The target was von Willebrand factor A domain-containing protein 5A-like from Percomorphaceae, possibly a single domain of it.

Target sequence: MADECMEEEFSMPAKPKPQRDPLLELVSLQKASGCWELEPELAKTLSQTSQDLQDKRPSMANKEVWATIVALVWLHGLKADAKDEWELLVMKAATWLRSQNAAGLSECVEAANALLGCSVQKDALGL

Starting binder sequence: NIIRELAREIAELARGLSPEDREFIINHMRTQFRELFEMFRNGNYSEEEKRREIIMLLEEFILTIRRLIRRGAEQQ

Backbone model:
């Protein structure tokens, strides 16, 4: 019995770690300003490779705008059943996006839908 | 007053968490408040805006803790 595994609940960090929860991961990655950064942890959370997340960014969109739109499309398209848990996150993110006066929002929504396999409307994101 | 009530609810809910989940939420809260106050320091926020941001963040913590509790129950 390696690492005293007969007593898994009693002898090491006593309990198995919780299963992966990408919504909790996404919550922990959101910046206080409301955006997400384009970083490997975000790609992992969204079940994407870092390469795809980087390569699919429209050329006119900055990295934080792109990352934030991908997160919003993911929430609306893949976590609709948990909407009450993420409504505050998306409110903060939409406010941040509007403050950026960013180019390429429609392009980012289209590219994010393609990347994630979603059909989220730009209007549904509060943009 | 509302901030104190939300903090009290957070403390109450956190008692139902495993030690691992409690560590998660403590680290999350510490990180988020550090970033929030840095944002306040670097920007031009009124006292009303600061209170609103703090209230919103505390509400988010309550939702996060409730999800942790629910996940713990589902994995039993």
């Amino acid at each position: 019995m390696a690492d005293e595994c007969m007593e898994e609940e009693f002898s090491m960090p006593a309990k198995p770690k919780p299963q992966r929860d990408p919504l909790l991961e996404l919550v922990s990655l959101q910046k206080a300003s409301g955006c997400w950064e384009l970083e490997p942890e975000l790609a992992k959370t969204l079940s994407q490779t870092s390469q795809d997340l980087q390569d699919k960014r429209p050329s006119m969109a900055n990295k934080e705008v792109w990352a934030t739109i991908v997160a919003l499309v993911w929430l609306h398209g893949l976590k609709a059943d948990a909407k009450d848990e993420w409504e505050l996150l998306v409110m903060k993110a939409a406010t941040w996006l509007r403050s950026q006066n960013a180019a390429g929002l429609s392009e980012c929504v289209e590219a994010a839908n393609a990347l994630l396999g979603c059909s989220v409307q730009k209007d549904a994101l509060g943009l | 007053n509302i901030i104190r009530e939300l903090a009290r609810e957070i403390a109450e809910l956190a008692r139902g968490l495993s030690p691992e989940d409690r560590e998660f939420i403590i680290n999350h809260m510490r990180t988020q408040f550090r970033e929030l106050f840095e944002m306040f320091r670097n920007g031009n926020y009124s006292e009303e805006e600061k209170r609103r941001e703090i209230i919103m963040l505390l509400e988010e913590f309550i939702l996060t803790i409730r999800r942790l509790i629910r996940r713990g129950a589902e994995q039993q």

All structures and binding changes described here were predicted by computation, not observed in experiments.

Changing Leu68 to Met, in the binder's third helix, weakened predicted affinity for the target. Both side chains packed against the target's Leu24. Elsewhere the binder gained contacts with target Arg20 and Ser28, while its Leu36 slipped off target Ala32. Flexible methionine may have fitted less snugly than leucine, and the starting design remained the template.

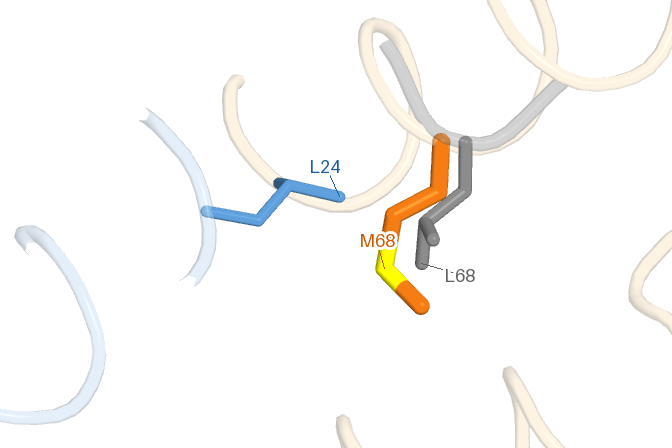
Leu68 to Met beside target Leu24, with the old side chain gray, the new one orange and target residues blue. Throughout, dashed lines are the polar contacts of just the one model drawn; only those that persist from model to model count as bonds in the text.

With Leu63 to Lys, also in the third helix, affinity probably rose above the template's. Leucine had simply packed against target Leu88. Lysine kept that contact, added packing against target Glu85 and hydrogen-bonded to the backbone of target Asp84. Its hydrocarbon stem and positive tip plausibly suited a spot where a leucine lies among acidic residues. This mutant became the template.

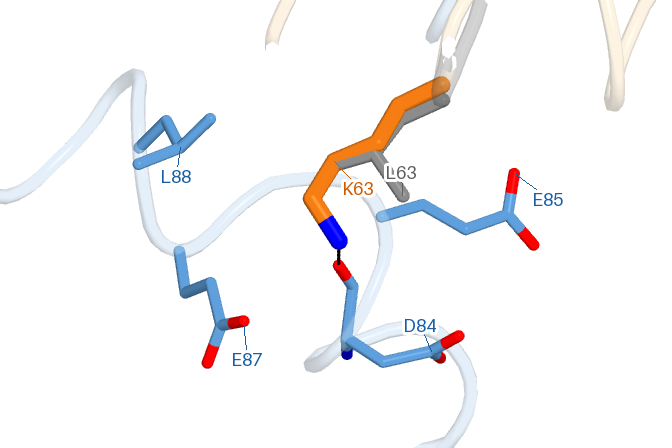
Leu63 to Lys with target Asp84, Glu85, Glu87 and Leu88.

Glu59 to Lys together with Thr64 to Ile was predicted to leave the binder far less able to bind. In the third helix, position 59 only grazed target Leu88 either way, while Ile64 packed against target Val27, which threonine had merely brushed. Binder Glu60 gained contacts with target Leu88 and Lys92, and binder Met56 lost its hold on that lysine. These changes did not explain the drop, and neither substitution could be blamed alone.

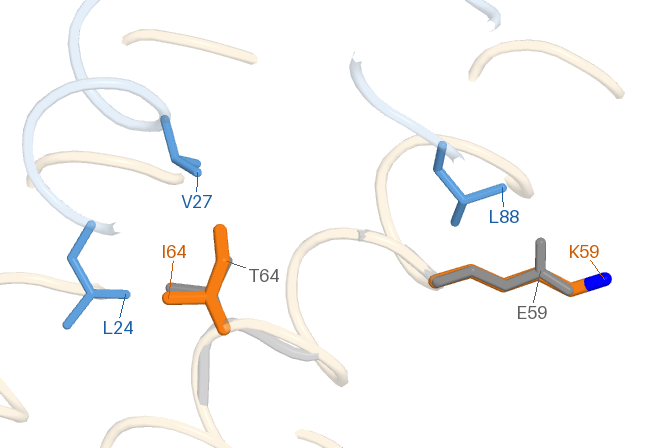
Thr64 to Ile and Glu59 to Lys with target Leu24, Val27 and Leu88.

Leu68 to Met, now made on the template carrying Lys63, came out far behind in computed affinity. Methionine again took over leucine's packing against target Leu24, so no lost contact accounted for the result. Its setbacks on both backgrounds suggested that side-chain shape mattered here.

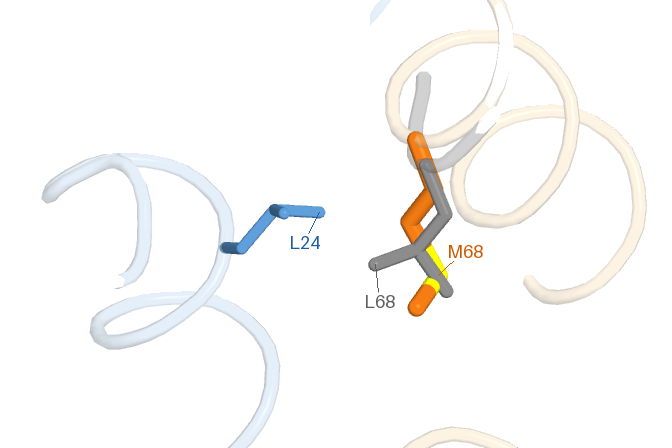
Leu68 to Met against target Leu24.

After Phe24 to Tyr and His28 to Arg, both in the second helix, predicted affinity was much lower. Binder Phe24 had rested on target Leu24 and Ser28, and binder His28 on target Val27, but the mutant could not be placed reliably on the target. An added hydroxyl or a long charged side chain may have suited this largely nonpolar patch poorly, though their effects were not separated.

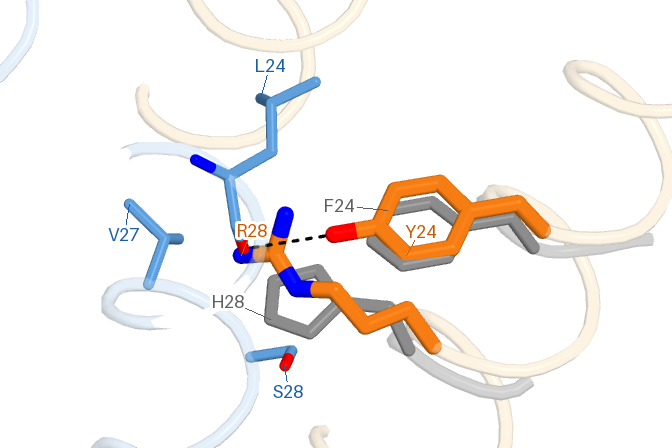
His28 to Arg and Phe24 to Tyr with target Leu24, Val27 and Ser28.

Changing Lys63 to Tyr sharply weakened modelled affinity. Lysine had bonded to the backbone of target Asp84 and lain along target Glu85 and Leu88, whereas with tyrosine no trustworthy binding arrangement emerged. A bulky, uncharged ring probably fitted this site less well than either lysine or the original leucine.

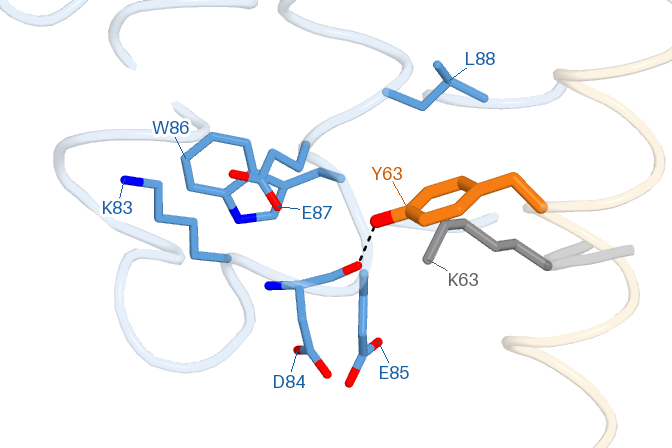
Lys63 to Tyr with the target stretch from Lys83 to Leu88.

With Leu36 to Trp and Glu59 to His, affinity probably sank far below the template's. Position 36, in the second helix, only skimmed target Ala32 before and after, as position 59 did target Leu88. Binder Phe24 and Glu35 gained packing against target Arg20 and Lys31, respectively. The contacts left the decline unexplained, and either substitution could have caused it.

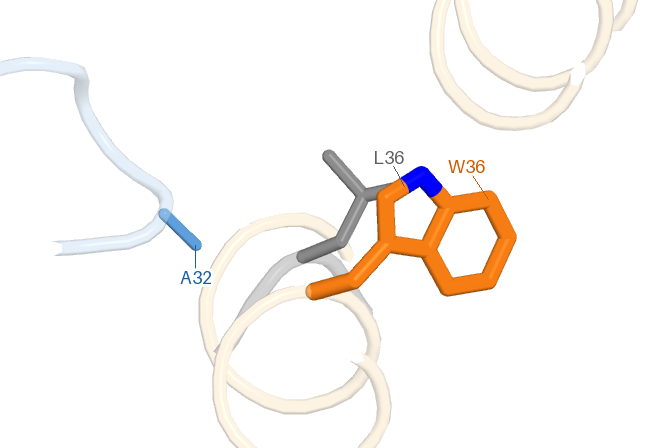
Leu36 to Trp near target Ala32.

Leu68 to Ile was expected to leave the binder much less able to bind. Isoleucine still packed against target Leu24, and the binder even added contacts with target Arg20 and Lys31. Since methionine had also fared poorly, hydrophobicity alone seemed insufficient, and leucine's particular shape or its comfort in a helix may have counted.

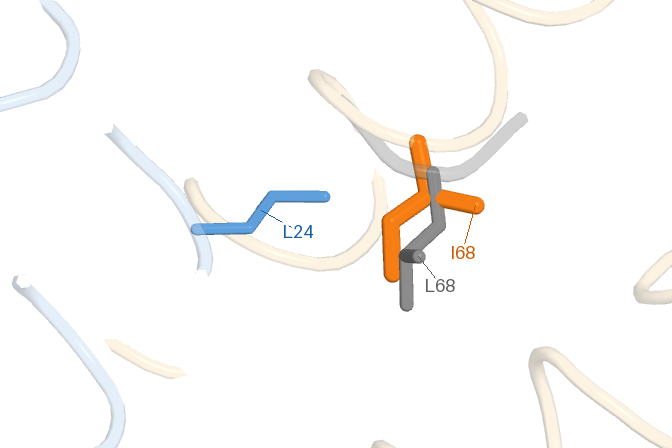
Leu68 to Ile next to target Leu24.

Set against the template, the Glu35 to Ser mutant came out far behind in predicted affinity. From the second helix, glutamate had formed a salt bridge with target Lys31 and a hydrogen bond to the backbone of target Ala32. Serine kept only the hydrogen bond, which pointed to the charge pairing as the important loss.

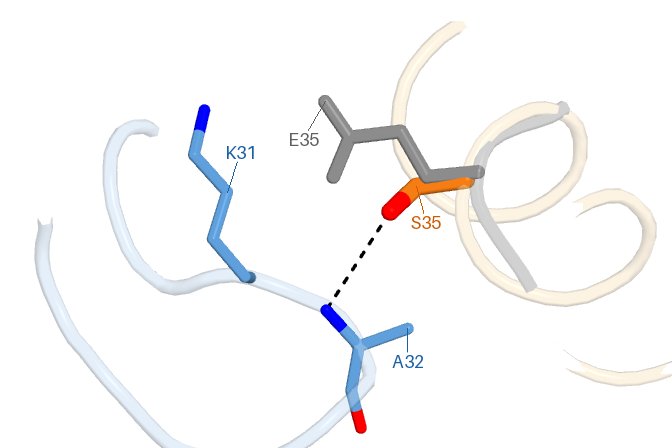
Glu35 to Ser with target Lys31 and Ala32, the old binder laid onto the new pose.

After Glu35 to Arg and Leu36 to Tyr, computed affinity was much lower. Glutamate had engaged target Lys31 and Ala32, with leucine at the fringe of Ala32, but the mutant found no dependable position on the target. Arginine would be expected to repel Lys31, although the larger tyrosine might also have contributed.

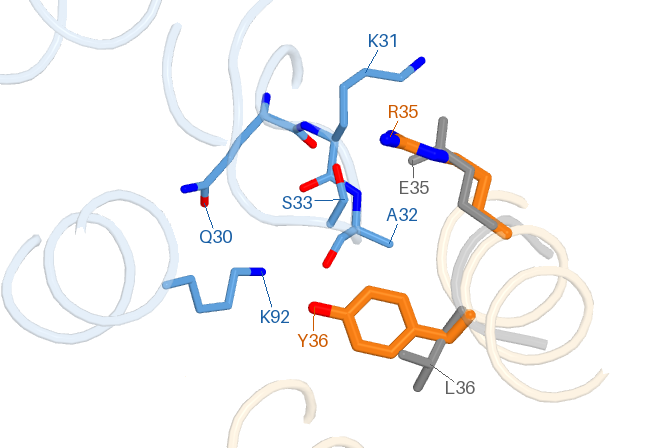
Glu35 to Arg and Leu36 to Tyr near target Gln30 to Ser33 and Lys92, the mutant laid onto the earlier pose.

Changing Asn44 to Gly, in the loop between the binder's second and third helices, improved predicted affinity. Neither residue made lasting contact with the target, though binder Glu35 gained packing against target Lys31. Glycine tolerates backbone angles that strain other residues, so it may have eased the turn and helped indirectly. This mutant became the template, carrying Lys63 and Gly44.

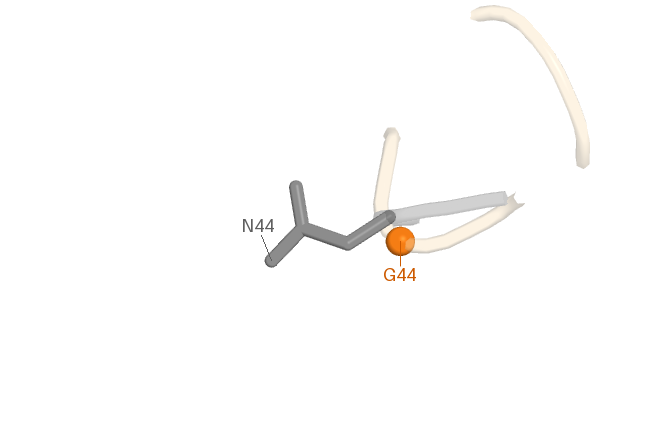
Asn44 to Gly, with no target residue near enough to draw.

With Lys63 to Glu, affinity probably fell far below the template's. In this template lysine formed a salt bridge with target Glu87, besides its contacts with target Asp84, Glu85 and Leu88. The mutant bound in a different orientation, with Glu63 paired to target Arg20. The acidic patch had presumably repelled the new negative charge.

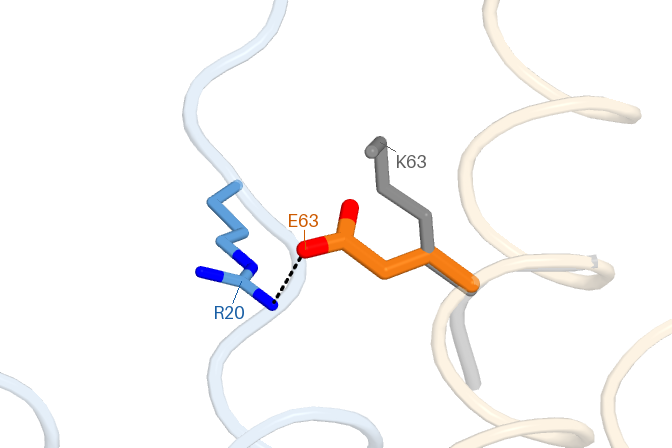
Lys63 to Glu with target Arg20, the old binder laid onto the new pose.

Leu36 to Ala was predicted to leave the binder far less able to bind. Both residues made only glancing contact with target Ala32, so the interface offered no explanation. Leucine may have supported the binder's own helix packing, which would also fit the poor showing of the double mutants with larger rings here.

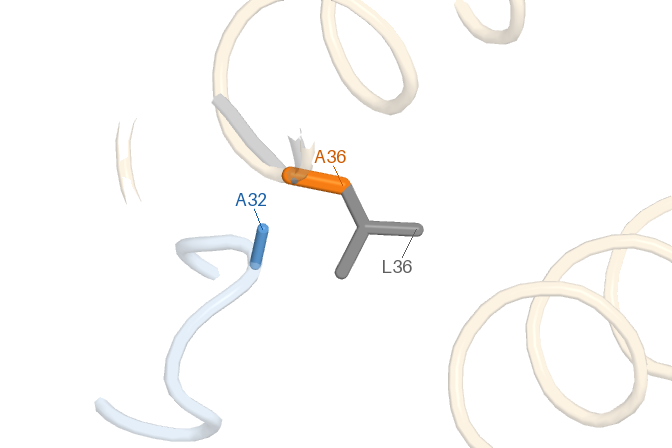
Leu36 to Ala beside target Ala32.

The Met39 to Leu mutant came out about even with the template in modelled affinity. At the end of the second helix, leucine packed against target Ala32 and Ser33 as methionine had. Binder Arg71 gained contact with target Leu24, while binder Glu60 lost contact with target Leu89. Either nonpolar side chain seemed adequate, and the template kept Met39.

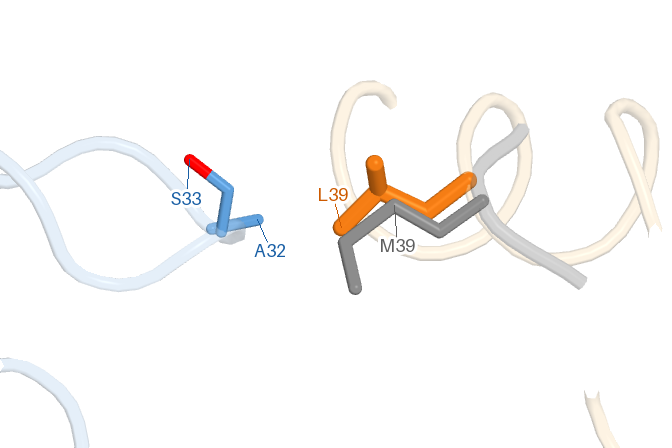
Met39 to Leu with target Ala32 and Ser33.

After Glu35 to Met, predicted affinity was much lower. Glutamate's links to target Lys31 and Ala32 disappeared as the binder shifted, and methionine settled against target Leu23, Leu24, Val27, Glu85, Trp86 and Leu89. That packing evidently did not compensate. As with serine and arginine, the result suggested that a negative charge here helped hold the binder in place.

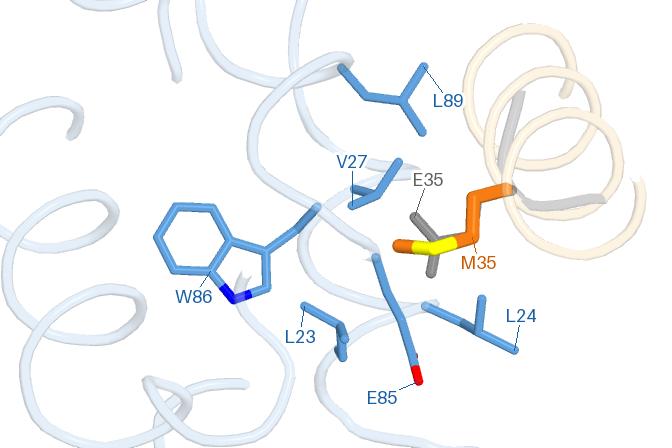
Glu35 to Met with target Leu23, Leu24, Val27, Glu85, Trp86 and Leu89, the old binder laid onto the new pose.

Changing Gln32 to Glu, in the second helix, greatly weakened computed affinity. Glutamine had hydrogen-bonded to the backbone of target Gln30. The mutant docked differently, leaving Glu32 near the like charge of target Asp21. Glutamate cannot donate a hydrogen bond as glutamine's amide can, which may have undone the original arrangement.

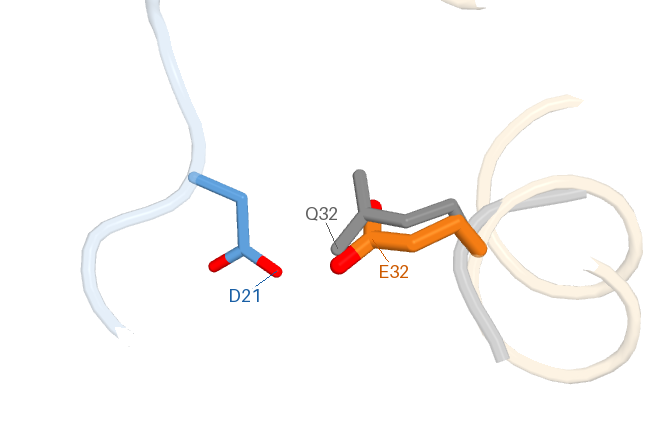
Gln32 to Glu with target Asp21, the old binder laid onto the new pose.

With Lys50 to Arg, affinity probably stayed level with the template's. Neither side chain at this third-helix position touched the target consistently, and the charge was preserved, so little change was unsurprising. The template kept Lys50.

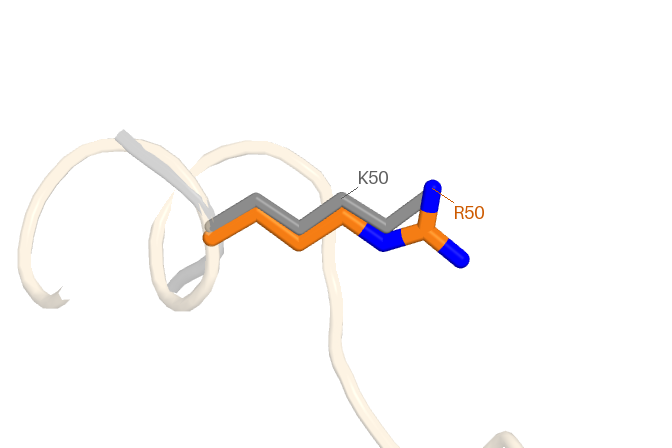
Lys50 to Arg, with no target residue close enough to show.

Glu20 to Asp together with Arg71 to Leu was predicted to leave the binder better able to bind. In the second helix, Asp20 brushed target Arg20, whereas glutamate had made no steady contact. In the third, Leu71 packed against target Asp21 in place of arginine's salt bridge. Binder Glu35 lost its packing on target Lys31, binder Glu60 its contact with target Leu89, and binder Lys63 its salt bridge with target Glu87. The contacts did not explain the gain, and neither substitution could be credited alone. Both were kept.

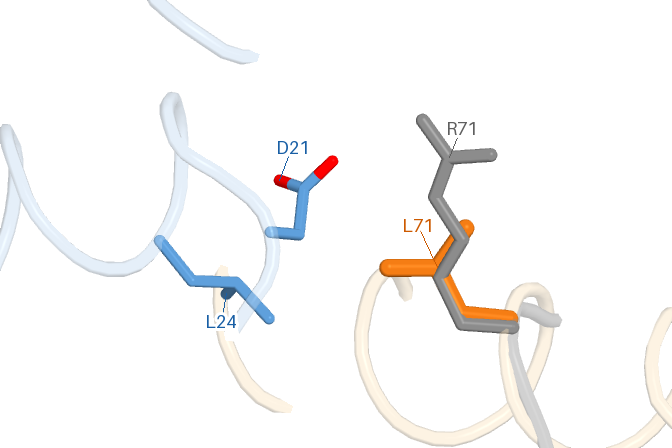
Arg71 to Leu with target Asp21 and Leu24.

That mutant was the best design overall, combining Glu20 to Asp, Asn44 to Gly, Leu63 to Lys and Arg71 to Leu. It was predicted to bind far better than the starting design, with a confidently modelled interface.

Final binder sequence: NIIRELAREIAELARGLSPDDREFIINHMRTQFRELFEMFRNGGYSEEEKRREIIMLLEEFIKTIRRLIRLGAEQQ

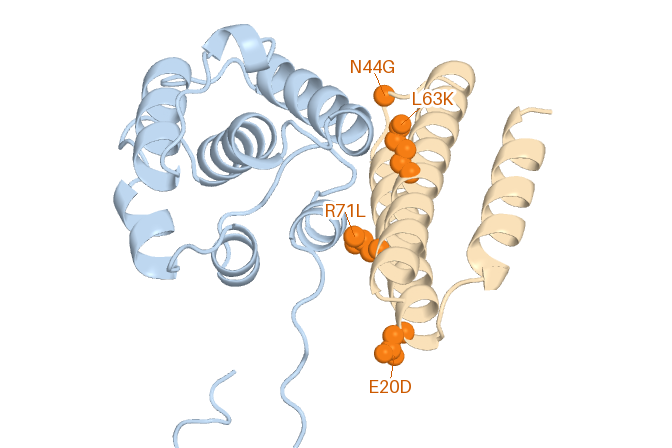
The final complex, with the target pale blue, the binder pale orange and side chains that differ from the start as orange spheres.

Overall, the predictions favored nonpolar packing flanked by matched charges. Binder Phe24, His28 and Leu68 covered the target's Leu24, Val27 and Ser28, with leucine preferred at 68. Along the target's Gln30 to Ser33 loop, the models favored a hydrogen-bond donor at 32, glutamate at 35 facing Lys31, and methionine or leucine at 39. Near the target's Asp84, Glu85 and Leu88, they favored lysine at 63. Binder Arg67 paired with target Asp21 and Glu85, binder Arg70 with target Glu85, and binder Asp21 with target Arg20, though none of these was varied. Leu36 and Gly44 seemed to help indirectly, and Asp20 and Leu71 were supported only as a pair. The predictions argued against an acid at 32 or 63, a tyrosine at 63, removing the negative charge at 35, shrinking Leu36, or treating other hydrophobic residues as interchangeable with Leu68.